# Designing a minibinder against a Blepharisma stoltei glutaredoxin domain

The site on this glutaredoxin domain-containing protein from Blepharisma stoltei places an exposed phenylalanine among lysines, an arginine and several acidic residues. A binder has to cover a hydrophobic patch while accommodating charges of both signs, which are costly to bury without partners. Every structure and outcome below is computed, and none is measured in the lab.

Target sequence: MGCYCSGEDRHSDFHGCVNPFVQVVNDQIKEYDVIIYSKSKDEKSFEAKNLLRKYSIAFEYFELDKLNDDNQVHCVLVELTEKRHPPYIFINGKFWGGIVELQKGLESGEIKALLA

Starting binder, 65 residues: QSKSEIKESIIKTMVKLLLKGKPKEARKYAERQGKKNGLSDEETDEIEYRGFYLADKMLQKQANQ

Structure prediction before any mutation:
Amino acid sequence: MGCYCSGEDRHSDFHGCVNPFVQVVNDQIKEYDVIIYSKSKDEKSFEAKNLLRKYSIAFEYFELDKLNDDNQVHCVLVELTEKRHPPYIFINGKFWGGIVELQKGLESGEIKALLA
Amino acid sequence: QSKSEIKESIIKTMVKLLLKGKPKEARKYAERQGKKNGLSDEETDEIEYRGFYLADKMLQKQANQ
């Protein structure tokens, strides 16, 4: 359970728009056509960036381990996606997946069609 | 043979492997060389970070052309 930020269970702490990190992530996801939440030195994050470059797709990325946010953005992403490990790839405001889902969507042409 | 020279040599080879699309091999190389040369876990971790960082910047620059 590396993503809850309290030693106590508090069900009232998840009120959507009142959490500044939830809103920050939602704003970022809407701002960019393709965004990757990555981790430095992470092999799959490195591969995801390069796969997008290979297909000539512009993207933005944020390195979760370099945000100076006490791991709060990573916690938001785990809650939002139910995926525990980077990379987290969002396309047109929707969670796409990680490296496996990215590769499949690029090979099929679906991602290129969505971004056309 | 200074530690700094050893670290720079390891980083150079890591970058070559990363530019060839071999990130697993690059990490294994750095970890193997760190042990061989008596580098601490922290020193090896920094070398890995620098290698990935440099390779990523080079690949992004190429993609922007």
């Amino acid at each position: 359970m590396g993503c809850y930020c309290s030693g106590e269970d508090r069900h009232s702490d998840f009120h959507g728009c009142v959490n500044p990190f939830v809103q920050v992530v939602n704003d970022q996801i809407k701002e960019y056509d393709v965004i990757i939440y990555s981790k430095s030195k992470d092999e799959k994050s490195f591969e995801a960036k390069n796969l997008l470059r290979k297909y000539s797709i512009a993207f933005e990325y944020f390195e979760l381990d370099k945000l100076n946010d006490d791991n709060q953005v990573h916690c938001v992403l785990v809650e939002l996606t139910e995926k525990r490990h980077p990379p987290y790839i969002f396309i047109n405001g929707k969670f796409w997946g990680g490296i496996v889902e990215l590769q499949k969507g690029l090979e099929s042409g679906e991602i290129k069609a969505l971004l056309a | 043979q200074s530690k700094s020279e050893i670290k720079e040599s390891i980083i150079k080879t890591m970058v070559k492997l990363l530019l060839k699309g071999k990130p697993k091999e690059a990490r294994k190389y750095a970890e193997r060389q760190g042990k061989k040369n008596g580098l601490s876990d922290e020193e090896t971790d920094e070398i890995e970070y620098r290698g990935f960082y440099l390779a990523d910047k080079m690949l992004q620059k190429q993609a922007n052309q």

At the start, the binder's Leu18 (helix 1), Pro23 (helix 2), and Phe52, Ala55 and Leu59 (helix 3) surround target Phe46. Binder Arg27, Asp45 and Asp56 form salt bridges with target Glu43, Lys41 and Arg53, respectively. Each round makes substitutions in the reference, the best binder so far, and is compared with it.

Round 1. K24E/Y49E/D56Y gives a large predicted loss. In the reference, binder Lys24 rests against target Glu43, binder Tyr49 against target Ser40, Lys41 and Lys66, and binder Asp56 pairs with target Arg53. The variant cannot be placed reliably. An acid beside target Glu43 and a broken salt bridge are both plausible causes, and the starting design remains the reference.

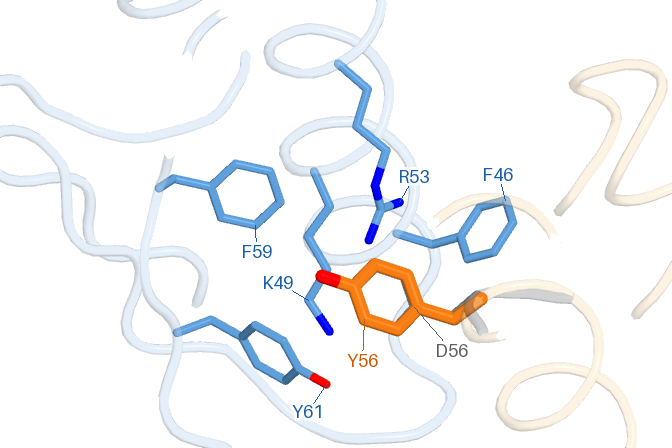
D56Y near target Phe46, Lys49 and Arg53, overlaid on the earlier pose, with the old side chain gray, the new one orange and target residues blue. These views use one predicted model apiece and draw its polar contacts as dashes; the text goes by what most predictions agree on, which may be fewer bonds.

Round 2. D45N/D56I/Q60K is predicted to weaken binding greatly and is discarded. It removes the helix 3 acids that pair with target Lys41 and Arg53, and puts a positive charge where binder Gln60 hydrogen-bonds to that arginine. No dependable pose emerges, but the shift in charge probably suits these basic residues poorly.

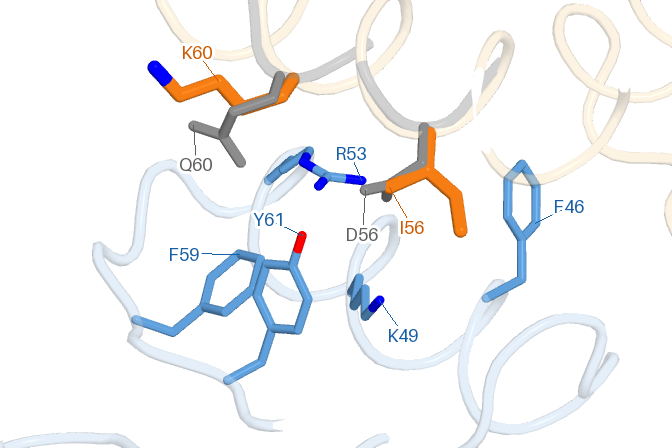
D56I and Q60K overlaid on the earlier pose, near target Phe46, Lys49 and Arg53.

Round 3. K22T/R50D/Y53E outperforms the reference in silico and replaces it. None of the three original residues holds a steady contact, nor do the new Thr22, in a loop, and Asp50. Binder Glu53, however, forms a salt bridge with target Lys66. Binder Tyr49 gains a hydrogen bond to that lysine while leaving target Lys41, and binder Asp56 adds a salt bridge to target Lys49. A more acidic helix 3 appears to complement these lysines, though no substitution can be credited alone.

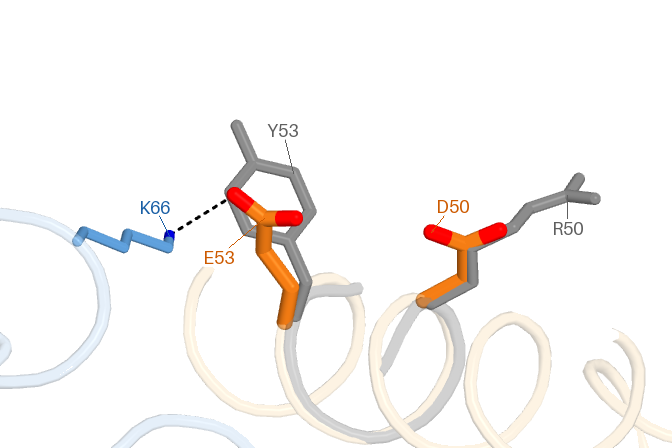
Y53E and R50D, with target Lys66.

Round 4. Y49G/F52Y/Q60A brings a predicted gain and is carried forward. Binder Gly49 only grazes target Ser40 and Lys41, Ala60 gives up the hydrogen bond to target Arg53, and Tyr52 keeps the phenylalanine's contacts with target Lys41, Glu43 and Phe46. Binder Asp50 now pairs with target Lys41, and binder Glu53 settles against target Ser40 and Lys41, while Pro23 and Lys24 on helix 2 lose contacts. Removing the ring at position 49 may let the acids approach the target's loop.

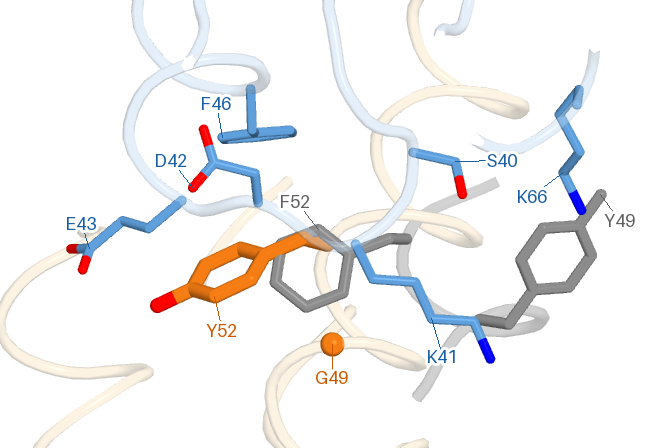
F52Y and Y49G near target Ser40, Lys41, Glu43, Phe46 and Lys66.

Round 5. G49Y/E53Y underperforms by a wide margin in silico and is dropped. Binder Tyr49 again lies against target Ser40, Lys41 and Lys66, but Tyr53 makes no steady contact, giving up the glutamate's salt bridge to target Lys66 and backbone hydrogen bond with target Ser40. Target Lys41 switches from binder Asp50 to Asp45. The restored ring apparently cannot make up for the lost polar network.

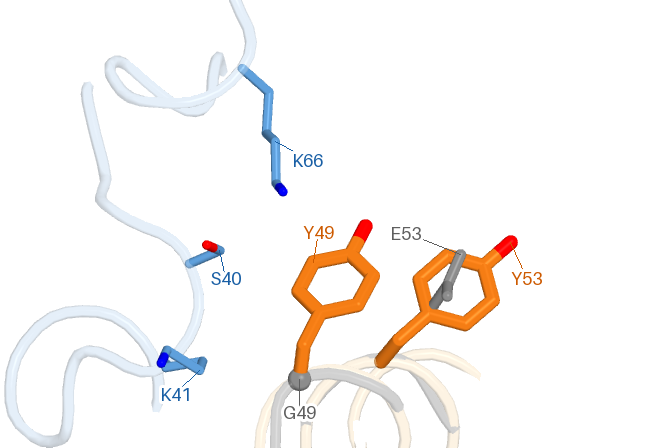
G49Y and E53Y near target Ser40, Lys41 and Lys66, with the old binder overlaid on the new pose.

Round 6. L18F/Y52F/D56N is predicted to be very harmful, leaving the reference in place. Binder Leu18 and Tyr52 both touch target Phe46, and binder Asp56 bridges target Lys49 and Arg53. Asparagine has a similar shape but no charge, so it cannot form those salt bridges. With no trustworthy pose, that cost cannot be separated from the other two changes.

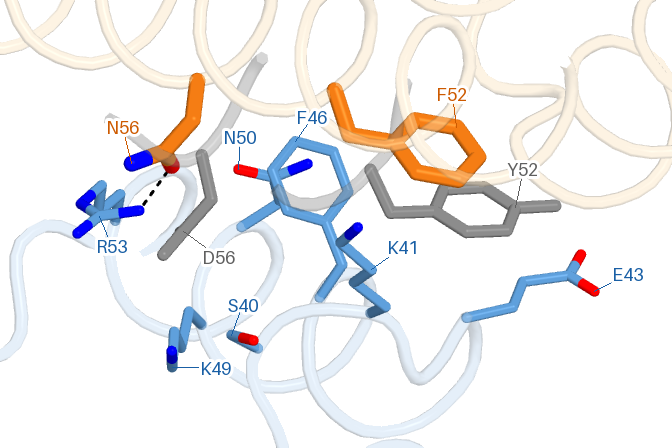
D56N and Y52F near target Lys41, Phe46, Lys49 and Arg53.

Round 7. L18I/Y52F produces a large predicted loss and is not kept. Binder Ile18 still touches target Phe46, and Phe52 retains target Glu43 and Phe46 but loses Lys41. Binder Ala55 also slips away from target Phe46. Either the altered branching or the missing hydroxyl could disturb the fit, although these modest contact changes hardly explain so large an effect.

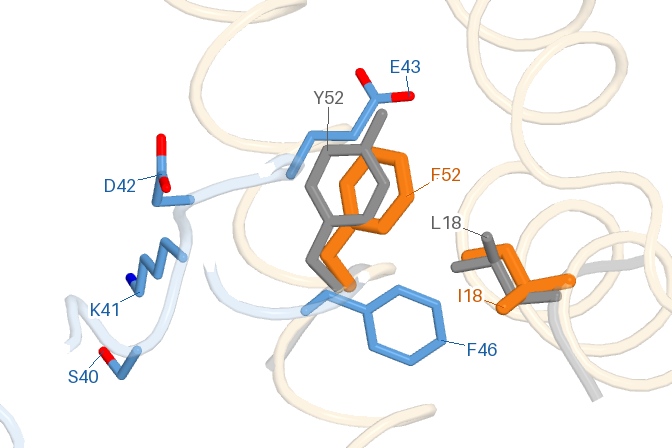
Y52F and L18I near target Lys41, Glu43 and Phe46.

Round 8. Y52L/D56N/A60P falls far below the reference in silico and is set aside. The binder loses the ring spanning target Lys41, Glu43 and Phe46, along with the charge between target Lys49 and Arg53. Proline, replacing an alanine that only brushes target Arg53, may also distort helix 3. The variant's pose is too uncertain to distinguish these explanations.

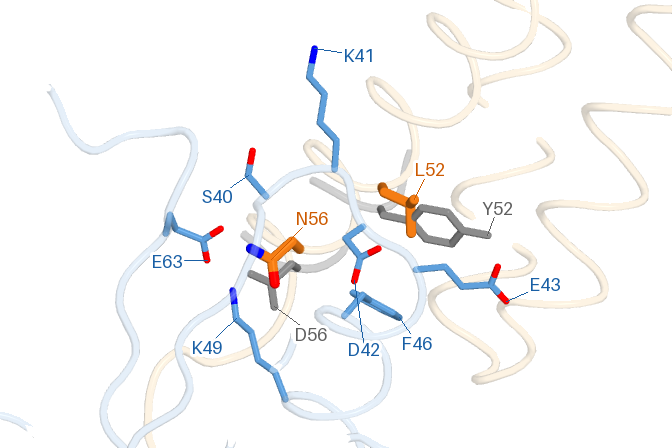
Y52L and D56N near target Lys41, Glu43, Phe46 and Lys49.

Round 9. L18D/A55T is predicted to weaken binding sharply and is discarded. Both binder positions touch target Phe46 before and after, but binder Leu59 loses its contact with that ring. A carboxylate and a polar, branched side chain are probably poor neighbours for an aromatic surface, even when they reach it.

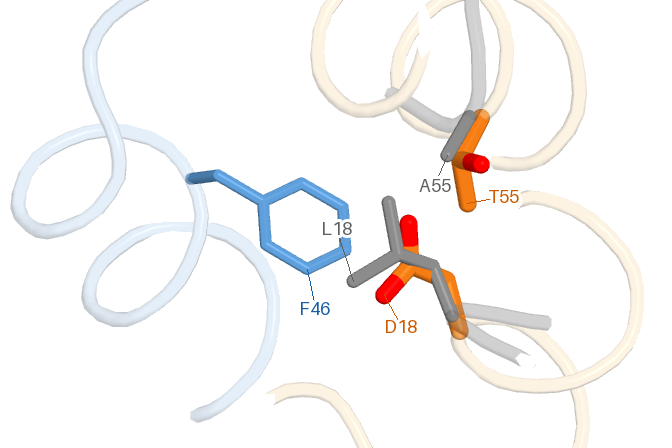
A55T and L18D beside target Phe46.

Round 10. With D50Y/Y52F/D56K, the predicted loss is large and the reference stands. The binder loses the acid paired with target Lys41 and the hydroxyl at position 52, and places a lysine where its aspartate pairs with target Lys49 and Arg53. Charge repulsion is a reasonable suspect, though there is no reliable pose to confirm it.

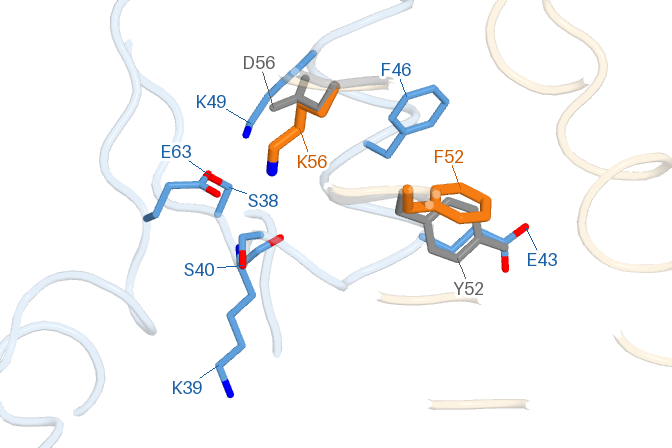
D56K and Y52F overlaid on the earlier pose, near target Glu43, Phe46 and Lys49.

Round 11. P23A/R27K is predicted to be helpful and becomes the reference. On helix 2, Ala23 lightly touches target Glu47 where the proline had no steady contact, and Lys27 preserves the arginine's salt bridge with target Glu43. The main additions lie elsewhere: binder Tyr52 reaches target Asp42, binder Glu53 adds a salt bridge to target Lys41, and binder Gln65 hydrogen-bonds to target Arg53. This suggests a subtle reseating of the binder.

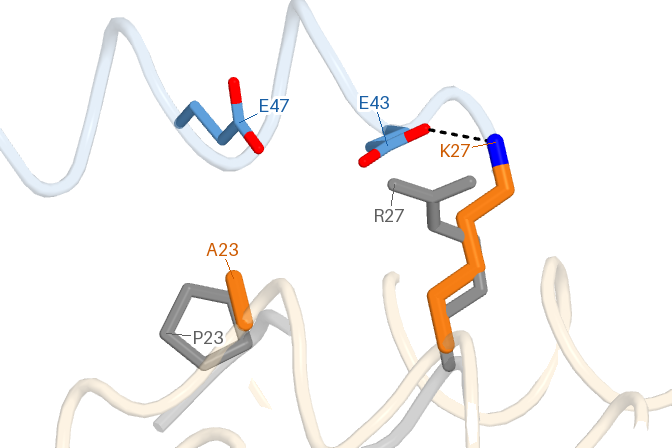
R27K and P23A with target Glu43 and Glu47.

Round 12. G49Y/Y52F/E53Y heavily underperforms in silico and is dropped. These three starting residues restore the contacts of binder position 49 with target Ser40, Lys41 and Lys66, but Phe52 loses target Asp42 and Glu43. Binder Tyr53 cannot replace the glutamate's salt bridges with target Lys41 and Lys66, and binder Asp50 loses its own. As in round 5, the acidic cluster seems worth more than the added packing.

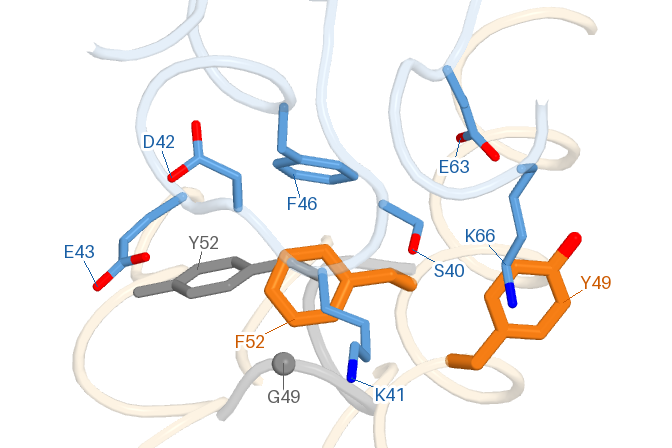
Y52F and G49Y near target Ser40, Lys41, Asp42, Glu43, Phe46 and Lys66.

Round 13. A23D/G49N/D56E gives a large predicted loss and is not kept. Binder position 23 brings an acid near target Glu47, and position 49 gains a side chain close to target Ser40 and Lys41. Binder Glu56 keeps the charge that pairs with target Lys49 and Arg53 but is one carbon longer. No pose is dependable, so repulsion, crowding and excess length all remain possible causes.

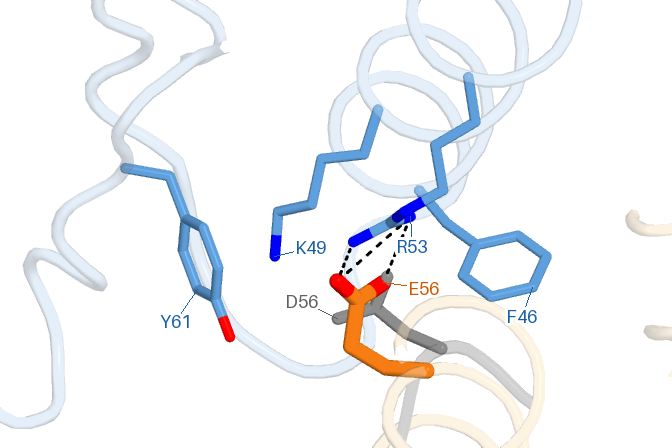
D56E near target Phe46, Lys49, Arg53 and Tyr61.

Round 14. S4E/E31K is predicted to be harmless, performing about the same as the reference, which is retained. These positions on helices 1 and 2 make no steady target contact before or after, which probably explains their tolerance of changed charge.

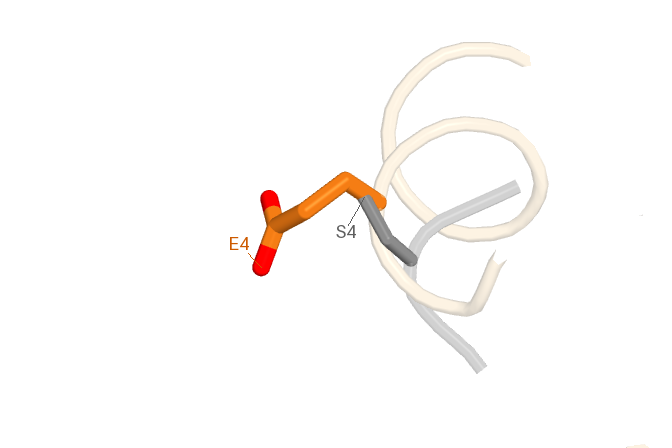
S4E, with no target residue close enough to be drawn.

Round 15. E53S/D56N/Q65F is predicted to weaken binding considerably and is discarded. Binder Ser53 holds on to target Ser40 but lacks the salt bridges to target Lys41 and Lys66. Binder Asn56 exchanges its predecessor's two salt bridges for hydrogen bonds to target Arg53 and Tyr61. At the binder's C-terminus, Phe65 loses the glutamine's contacts with target Arg53 and Phe59. Neutral hydrogen bonds appear to be a poor replacement for charge pairs here.

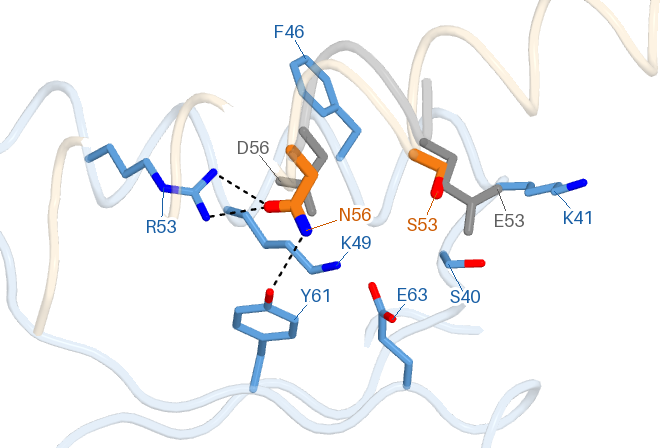
D56N and E53S near target Ser40, Lys41, Lys49, Arg53 and Tyr61.

Round 16. For D50R/Y52F/E53Y, a large predicted loss leaves the reference unchanged. Neither binder Arg50 nor Tyr53 makes a steady contact, so their predecessors' salt bridges to target Lys41 and Lys66 disappear. Binder Phe52 again loses target Asp42 and Glu43. Binder Gly49 is still present, suggesting that the space it opens is not enough without the neighbouring acids and tyrosine.

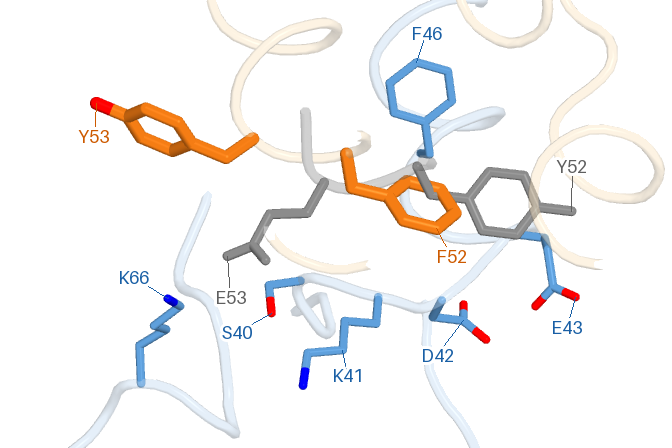
Y52F and E53Y near target Ser40, Lys41, Asp42, Glu43, Phe46 and Lys66.

Round 17. E53D/D56W/L59K proves very harmful in the prediction and is set aside. It shortens the acid reaching target Lys41 and Lys66, replaces the one bridging target Lys49 and Arg53 with a bulky ring, and puts a positive charge where binder Leu59 meets target Phe46 and Arg53. Any of these could explain why no reliable pose is found.

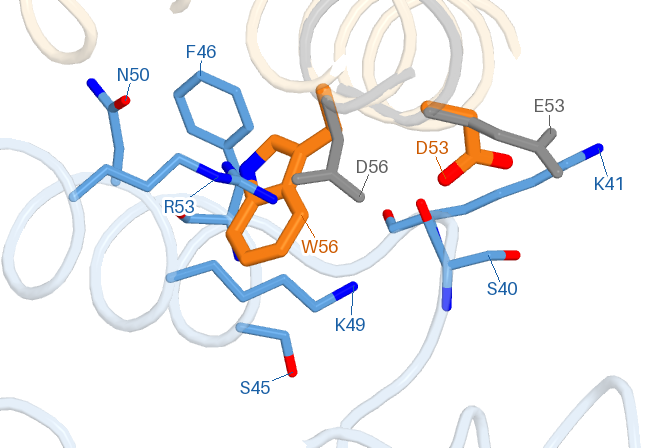
D56W and E53D overlaid on the earlier pose, near target Lys41, Phe46, Lys49 and Arg53.

Round 18. A55Y/L59W/Q65Y substantially underperforms in silico and is dropped. Large rings replace binder Ala55 and Leu59, which both sit against target Phe46, and Gln65, which touches target Arg53 and Phe59. The variant has no dependable placement, possibly because this region has too little room for them.

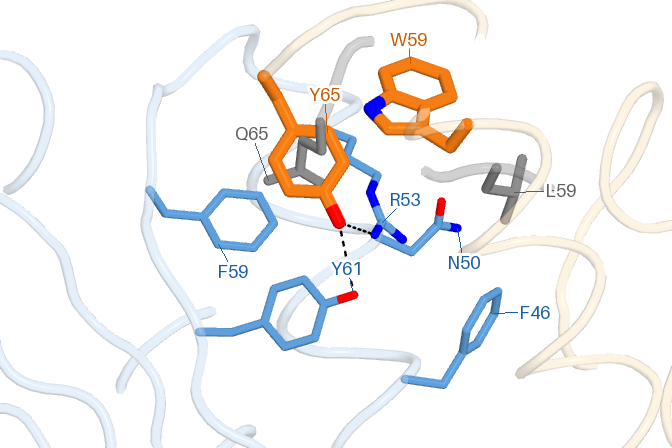
Q65Y and L59W near target Phe46, Arg53, Phe59 and Tyr61.

The best design overall comes from round 11 and carries K22T/P23A/R27K/Y49G/R50D/F52Y/Y53E/Q60A. It is predicted to bind far better than the start, with a confidently modelled interface.

Final binder: QSKSEIKESIIKTMVKLLLKGTAKEAKKYAERQGKKNGLSDEETDEIEGDGYELADKMLAKQANQ

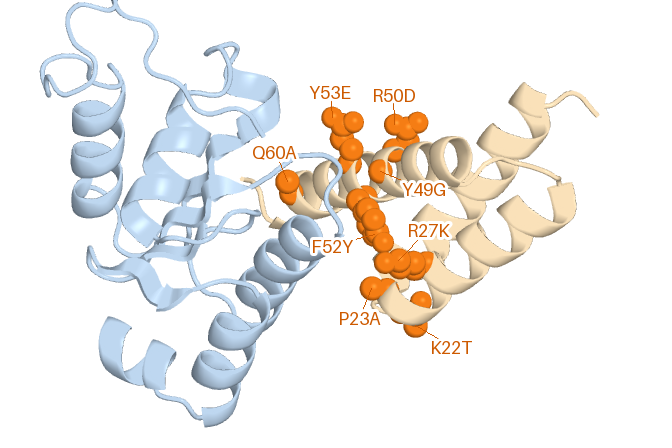
The final complex, with the target pale blue, the binder pale orange and side chains that differ from the start shown as orange spheres.

Because substitutions are made in groups, the preference at any one position is an inference. The predictions favor a snug, largely nonpolar cover for target Phe46, made from binder Leu18, Tyr52, Ala55 and Leu59, with the tyrosine also spanning target Lys41 to Glu43. Around it they favor matched charges: binder Asp50 for target Lys41, binder Glu53 for target Lys41 and Lys66, and binder Asp56 for target Lys49 and Arg53. Every variant that replaces Asp56 shows a large predicted loss, even though this acid lies near target Glu63. A basic residue at binder position 27 pairs with target Glu43, glycine at binder position 49 appears to leave room for the acids, and binder Gln65 offers a hydrogen bond to target Arg53.

The predictions argue against neutralizing or reversing these helix 3 acids, replacing binder Tyr52, refilling binder position 49, and adding bulk or charge to the nonpolar cover over target Phe46.